The target is the chloroplastic 30S ribosomal protein 3 from Malpighiales.

Target sequence: MEKPRIVLKLIWMHKAIGVALDQVIPGFGTIPLSPYYFWPKEDAWEQLKMLLESKPWISRKQMHILLNQATDVINLWQESKSFSMRASGVWFFGLG

Starting minibinder sequence: SQYDFYAILATVLVKKGKTPEEAAEEVAKKQMKDAKMMGEPASFKKLYKEALKEAKEIKKALQ

Here is the predicted structure of the unmutated complex.
């Protein structure tokens, strides 16, 4: 049985980290599965969990990978608040 | 814009002082672990090569 490929997409900002899910369409690109949820104003992790649970064709293994990635990126974002990451431009050295 | 998780991981590692080679190894290992959990075949050599190219671009842009 073929498993769909789902990837985490991110918007890195000074006051927030946005997380969303896209589905990969081989040979075509990606299509959105969710809107962006923004931490910390929203509980973005819980929003992703609820979305993933609402789609029965997504395996529990894939759900765990994606939620673990979301946890990791939120923690990385919180650690990096002592230095800025640029949200615009090529590199993360300041958050807009 | 939008960035994928592995690109962010590579960026953070390089900004923390990892060499492009060290960052690429960590990123490729994470990608291999994720692929193994999904039961998907993956090539560490291919993933490392792609991650190394990206990590070098990140380091160049930070200079």
């Amino acid at each position: 049985m073929e498993k769909p490929r789902i990837v985490l997409k991110l918007i890195w900002m000074h006051k927030a980290i946005g997380v969303a899910l896209d589905q990969v369409i081989p040979g075509f690109g990606t299509i959105p599965l969710s809107p962006y949820y923004f931490w910390p104003k929203e509980d973005a992790w819980e929003q992703l969990k609820m979305l993933l649970e609402s789609k029965p064709w997504i395996s529990r293994k894939q759900m765990h990978i994606l939620l673990n990635q979301a946890t990791d990126v939120i923690n990385l974002w919180q650690e990096s608040k002592s230095f800025s990451m640029r949200a615009s431009g090529v590199w993360f050295f300041g958050l807009g | 814009s939008q960035y994928d998780f592995y690109a962010i991981l590579a960026t953070v590692l390089v900004k923390k002082g990892k060499t492009p080679e060290e960052a690429a190894e960590e990123v490729a290992k994470k990608q291999m672990k994720d692929a193994k959990m999904m039961g998907e075949p993956a090539s560490f050599k291919k993933l490392y090569k792609e991650a190394l190219k990206e990590a070098k671009e990140i380091k160049k842009a930070l200079q």

All structures here are computer models, and every effect on binding is predicted from them rather than measured.

## Trial 1: F5W and I58D

Binder F5, in helix 1, rests against target L8, Q69 and D72, while I58, in helix 3, has no stable contact. Following F5W and I58D, the complex shows unchanged predicted binding. The binder shifts: W5 adds target V73, L76 and a backbone hydrogen bond to L8, and binder L62 meets target W12. The extra contacts bring no evident benefit, and neither mutation is kept.

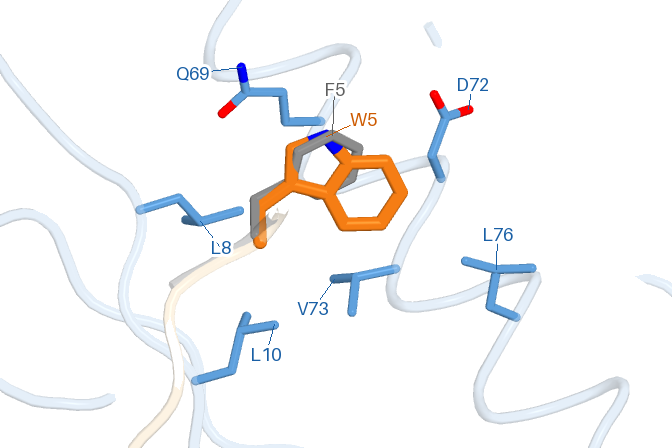
F5W is shown near target L8, Q69, D72, V73 and L76, with the old side chain gray, the new one orange and target residues blue. The close-ups each come from a single predicted structure, whose polar contacts are dashed; some don't hold up in repeat predictions, and the text doesn't count them.

## Trial 2: A7K

Binder A7, in helix 1, makes no lasting contact with the target. The A7K variant is predicted to bind as well as the running best. The lysine finds no partner either and is set aside.

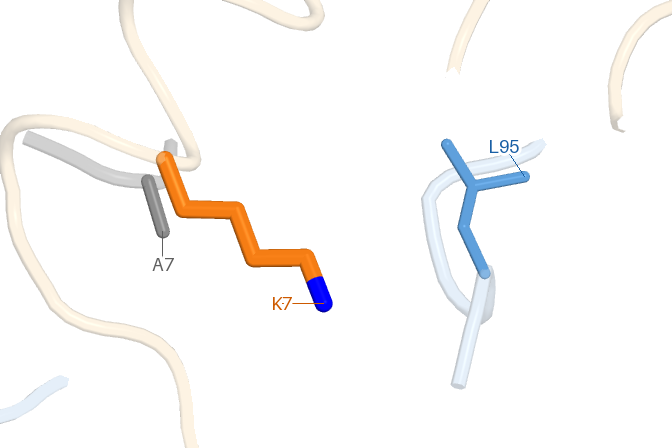
A7K is shown with target L95.

## Trial 3: K16I

Binder K16, in helix 1, forms a salt bridge with target E79. In the model, the K16I mutant looks like a wash. Isoleucine gives up the bridge and gains no regular contact, suggesting that this charge pair contributes little. Lysine stays.

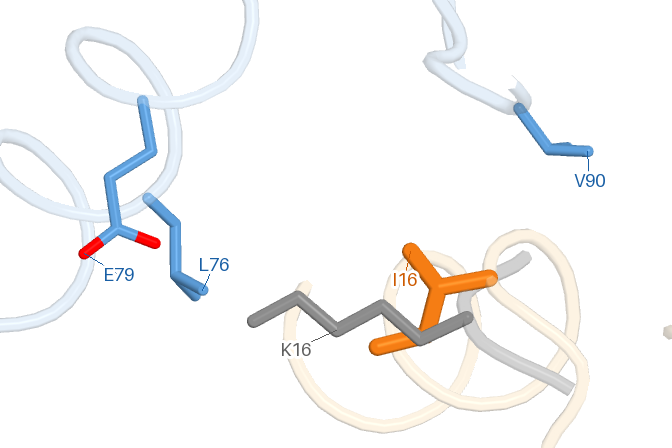
K16I is shown with target L76, E79 and V90.

## Trial 4: T11L

Binder T11, in helix 1, has no settled partner on the target. Carrying T11L, the binder is expected to attach with equal firmness. Leucine reaches target L95, but this hydrophobic contact is apparently too minor to matter, and the mutation is dropped.

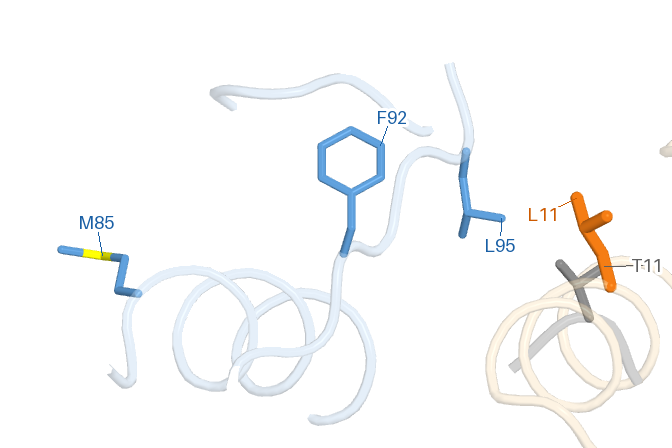
T11L is shown with target M85, F92 and L95.

## Trial 5: Q2Y and K16Y

Binder Q2, in the opening loop, lies against target Y36 and hydrogen-bonds to it, while K16 pairs with target E79. Following Q2Y and K16Y, computed binding is unchanged. Y2 leans on target K9, and Y16 touches target S80 and M85, bonding to the S80 backbone. Gains may simply offset losses, and neither tyrosine is retained.

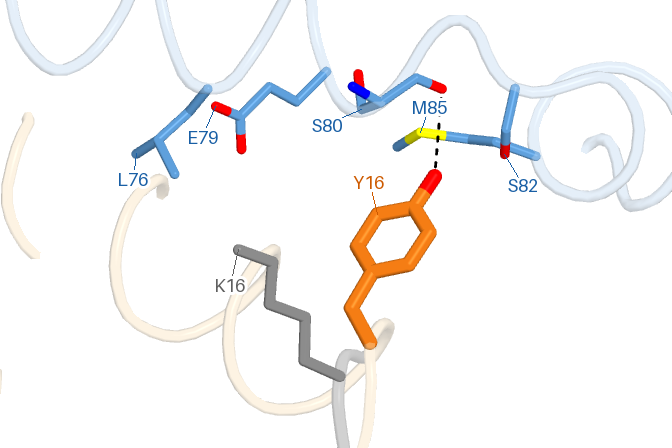
K16Y is shown with target E79, S80 and M85.

## Trial 6: I8Q

Binder I8, in helix 1, sits against L10 and W12 of a target strand. Set against the running best, the I8Q variant is a stronger predicted binder. Glutamine still touches target L10 and hydrogen-bonds to the backbone of L8 and L10. The binder repositions, losing the links from its Q2 to target Y36 and from its Y3 to target L10. An amide both donates and accepts hydrogen bonds, so it probably satisfies strand backbone groups that isoleucine cannot. This variant becomes the running best.

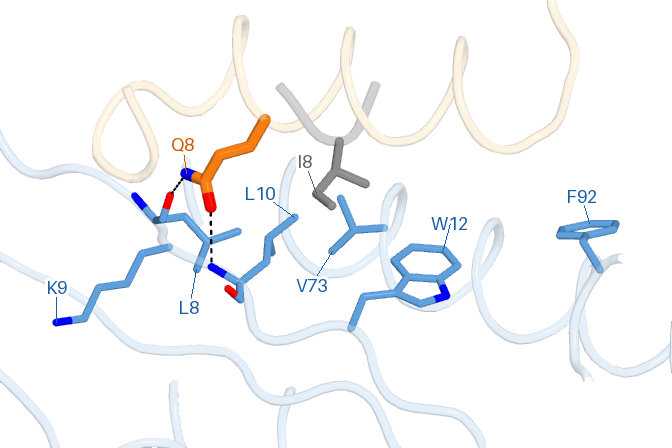
I8Q is shown with target L8, K9, L10 and W12.

## Trial 7: Y6M and K30S

Binder Y6, in helix 1, hydrogen-bonds to target Q69. K30, in helix 2, touches that same glutamine and forms a salt bridge with target D72. The Y6M and K30S mutant looks like a large step backward in the prediction and is discarded. No reliable bound arrangement emerges. Losing polar links to the target helix is a plausible cause, but the two effects cannot be separated.

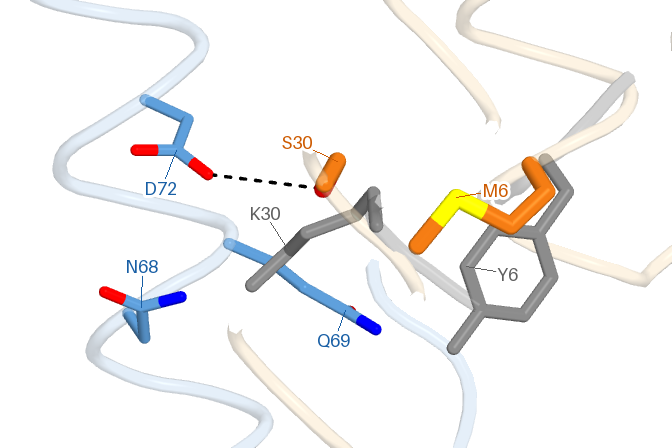
Y6M and K30S are shown with target N68, Q69 and D72.

## Trial 8: K30P and E40D

Binder K30 engages target Q69 and D72, whereas loop residue E40 has no regular partner. Carrying K30P and E40D, the binder is expected to attach far less firmly, so both are rejected. The model cannot place it with confidence. Proline removes the positive charge and may distort helix 2, although E40D could also contribute.

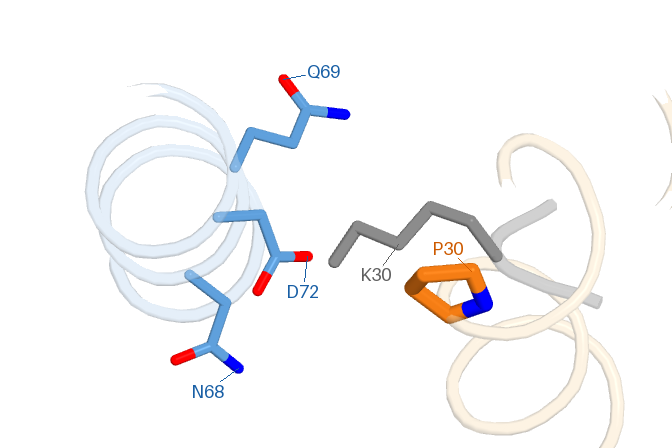
K30P is laid onto the earlier design's pose beside target N68, Q69 and D72.

## Trial 9: Q2F and F44K

Binder Q2 now only grazes target K9, and F44, in helix 3, has no sustained contact. Following Q2F and F44K, the complex shows about the same modelled binding. Neither new side chain engages the target, which likely explains the indifference, and neither is kept.

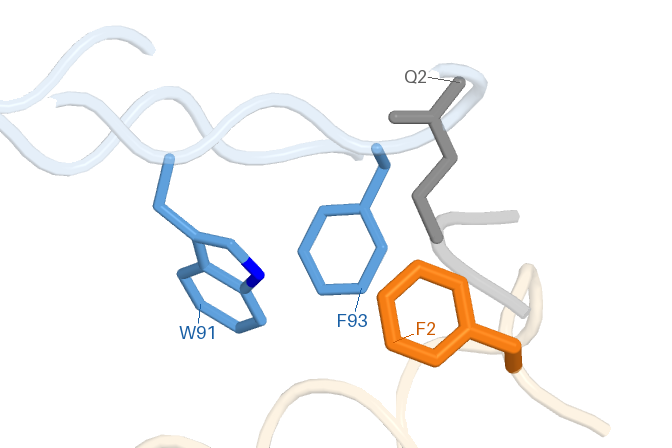
Q2F is shown with target W91 and F93, with the old binder laid onto the new pose.

## Trial 10: D4I and K53E

Binder D4, in helix 1, and K53, in helix 3, both lack stable target contacts. The variant with D4I and K53E is predicted to bind more strongly than the running best. I4 settles against target K9, while E53 remains unengaged. Target R5 gains a hydrogen bond from binder Q2 and a salt bridge from binder E40, and the bridge from K16 to target E79 disappears. Isoleucine may suit the hydrocarbon stem of K9, but K53E could act indirectly through charge. Both mutations go forward.

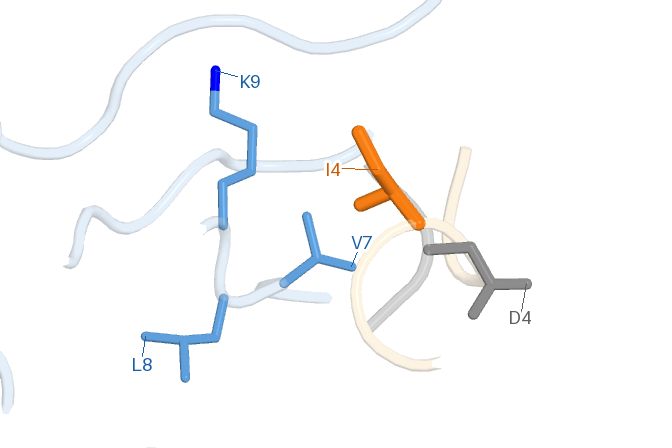
D4I is shown with target V7, L8 and K9.

## Trial 11: Q2F and M37L

Binder Q2 now touches and hydrogen-bonds to target R5, and M37, in helix 2, lies against target I65. As modelled, the Q2F and M37L mutant looks like a major setback and is not adopted. F2 loses R5, whereas L37 keeps I65 and binder K16 picks up target L76. The lost R5 contact is the likelier cause, since Q2F is tolerated in trial 9, before that contact exists.

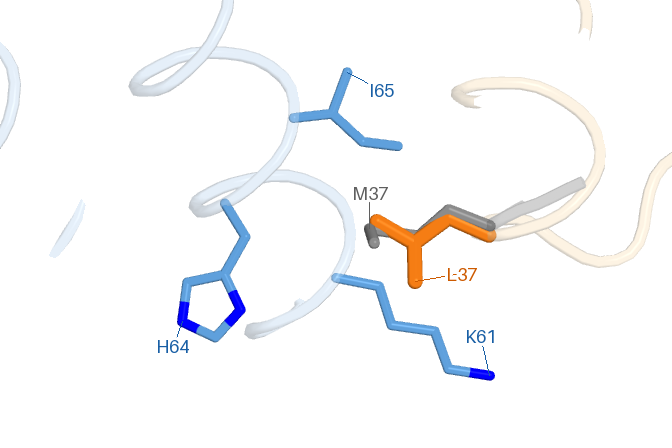
M37L is shown with target K61, H64 and I65.

## Trial 12: K16I

Binder K16 now merely brushes target W12, L76 and S80. Carrying K16I, the binder is predicted to attach more firmly. I16 nestles against target L76, although binder Q2 loses its hydrogen bond to target R5. The same mutation is neutral in trial 3, so the intervening changes probably position isoleucine for a useful hydrophobic contact, with no salt bridge left to sacrifice. K16I joins the running best.

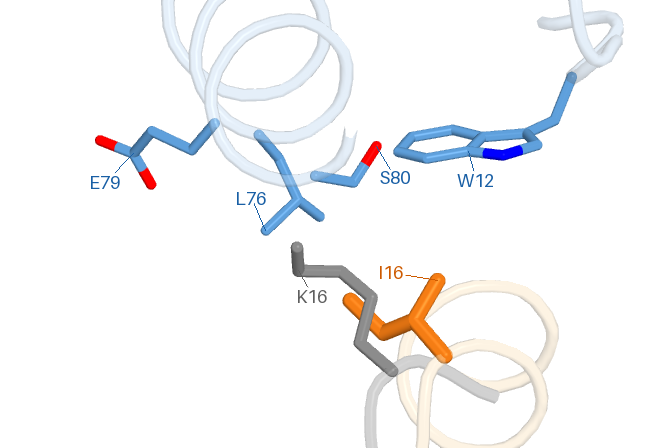
K16I is shown with target W12, L76, E79 and S80.

## Trial 13: M37L

Binder M37 still rests on target I65. Following M37L alone, predicted binding is unchanged. Leucine preserves the contact, so either hydrophobic side chain seems adequate. This points to Q2F as the liability in trial 11, though the background now differs by K16I. Methionine stays.

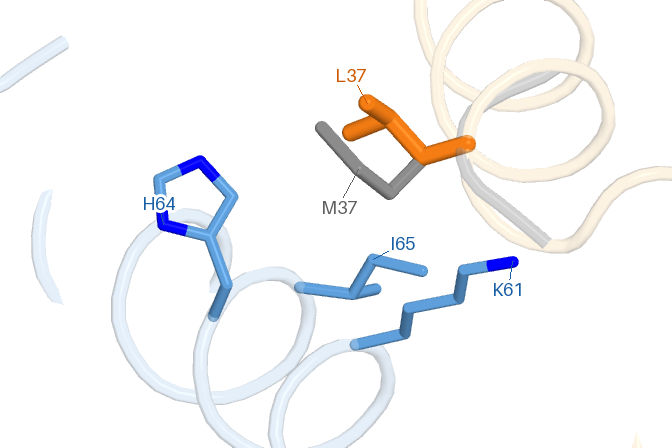
M37L is shown beside target K61, H64 and I65.

## Trial 14: I4Y and Q8I

Binder I4 touches target K9, while Q8 contacts target L10 and bonds to its backbone. Against the running best, the I4Y and Q8I variant is a much weaker predicted binder and is rejected. Y4 meets target V7 and K9 and hydrogen-bonds to D22, and I8 contacts target L10 and W12. The binder moves, and its Q2, F5 and L13 lose target R5, L8 and L76, respectively. Losing the backbone bond probably hurts, in line with trial 6, but the bulky tyrosine may share the blame.

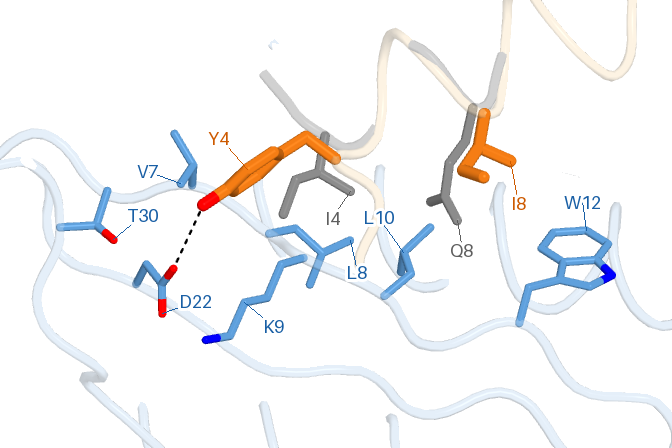
I4Y and Q8I are shown with target V7, K9, L10, W12 and D22, with the old binder laid onto the new pose.

## Trial 15: D34W

Binder D34, in helix 2, abuts target I65 and hydrogen-bonds to Q69. The D34W mutant looks like a long step backward in predicted binding and is discarded. No trustworthy placement is found, perhaps because the large indole neither fits here nor replaces aspartate as a hydrogen-bond acceptor.

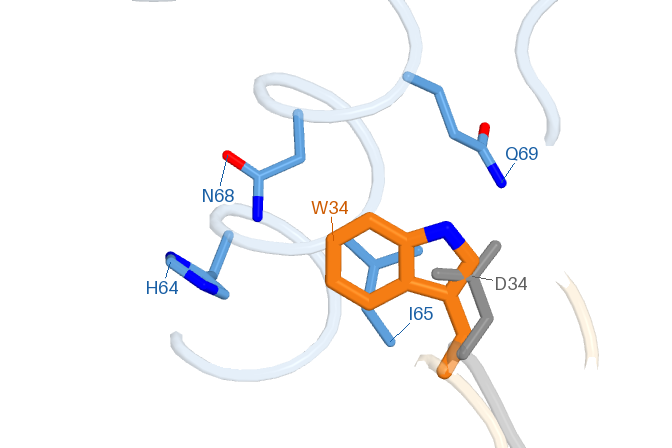
D34W is laid onto the earlier design's pose beside target H64, I65, N68 and Q69.

## Trial 16: K30M

Binder K30 lies against target D72 and pairs with its charge. Carrying K30M, the binder is expected to hold far less firmly, so lysine remains. Methionine touches target Q69 and D72 but cannot form the bridge. Binder K33 pairs with D72 instead, and Q8 gains a bond to the target L8 backbone. However, binder Q2 and Q8 no longer rest against target R5 and L10, and Y6 loses its bond to target Q69. Together with the serine and proline variants, this suggests that the positive charge matters specifically at position 30.

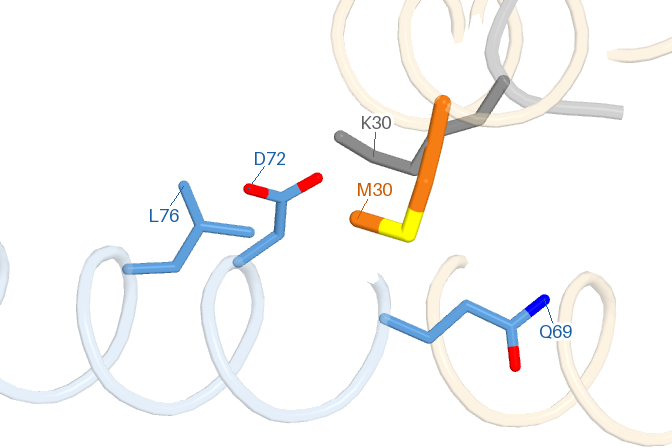
K30M is shown with target Q69, D72 and L76.

## Trial 17: D34N

Binder D34 touches target I65 and accepts a hydrogen bond from Q69. Following D34N, the complex shows severely impaired predicted binding, and aspartate is retained. Asparagine keeps I65 but loses the bond to Q69. Binder Q2 also leaves target R5, while Q8 adds a bond to the target L8 backbone. Since a similar-sized amide fails as tryptophan does, the carboxylate itself appears important.

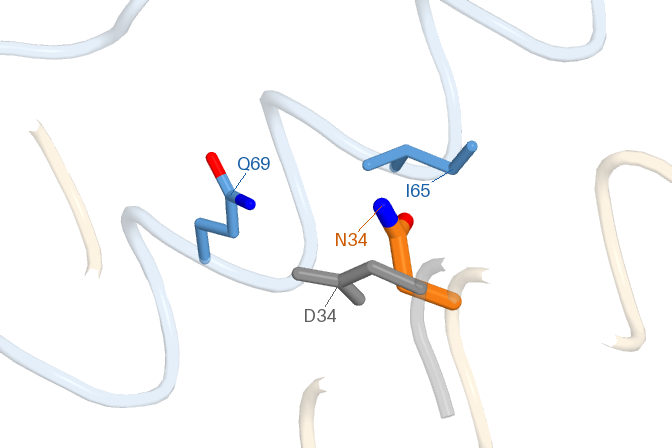
D34N is shown with target I65 and Q69.

## The final design

The best design carries D4I, I8Q, K16I and K53E, and is predicted to bind far better than the start.

Final sequence: SQYIFYAQLATVLVKIGKTPEEAAEEVAKKQMKDAKMMGEPASFKKLYKEALEEAKEIKKALQ

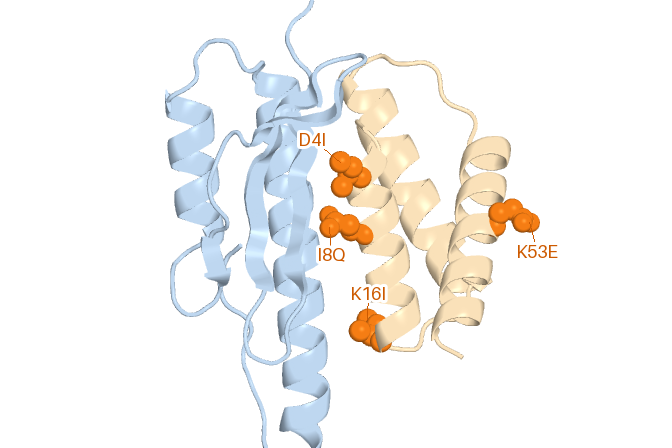
The final complex is shown with the target pale blue, the binder pale orange and side chains that differ from the start as orange spheres.

The predictions favor a binder that engages both a strand and a helix of this target. Along the strand, they favor glutamine at binder position 8, bonding to the backbone of target L10. Hydrophobic residues surround it: F5 against target L8 and L10, V12 against target W12, and I4 against target K9, although the gain with I4 is inseparable from K53E.

Along the target helix, they favor lysine at binder position 30 opposite D72, and aspartate at 34, along with Y6, bonding to target Q69. Nonpolar side chains complete this surface, with binder L13 and I16 on target L76, and binder M37 and M38 on target I65. Leucine also serves at 37. Binder loop residues Q2 and E40 hold target R5.

The predictions argue against removing the charge at binder position 30 or 34, and probably against returning isoleucine to 8 or placing phenylalanine at 2 once target R5 is engaged. Larger side chains that merely add contacts, as at positions 5 and 11, bring no predicted gain in the designs tested.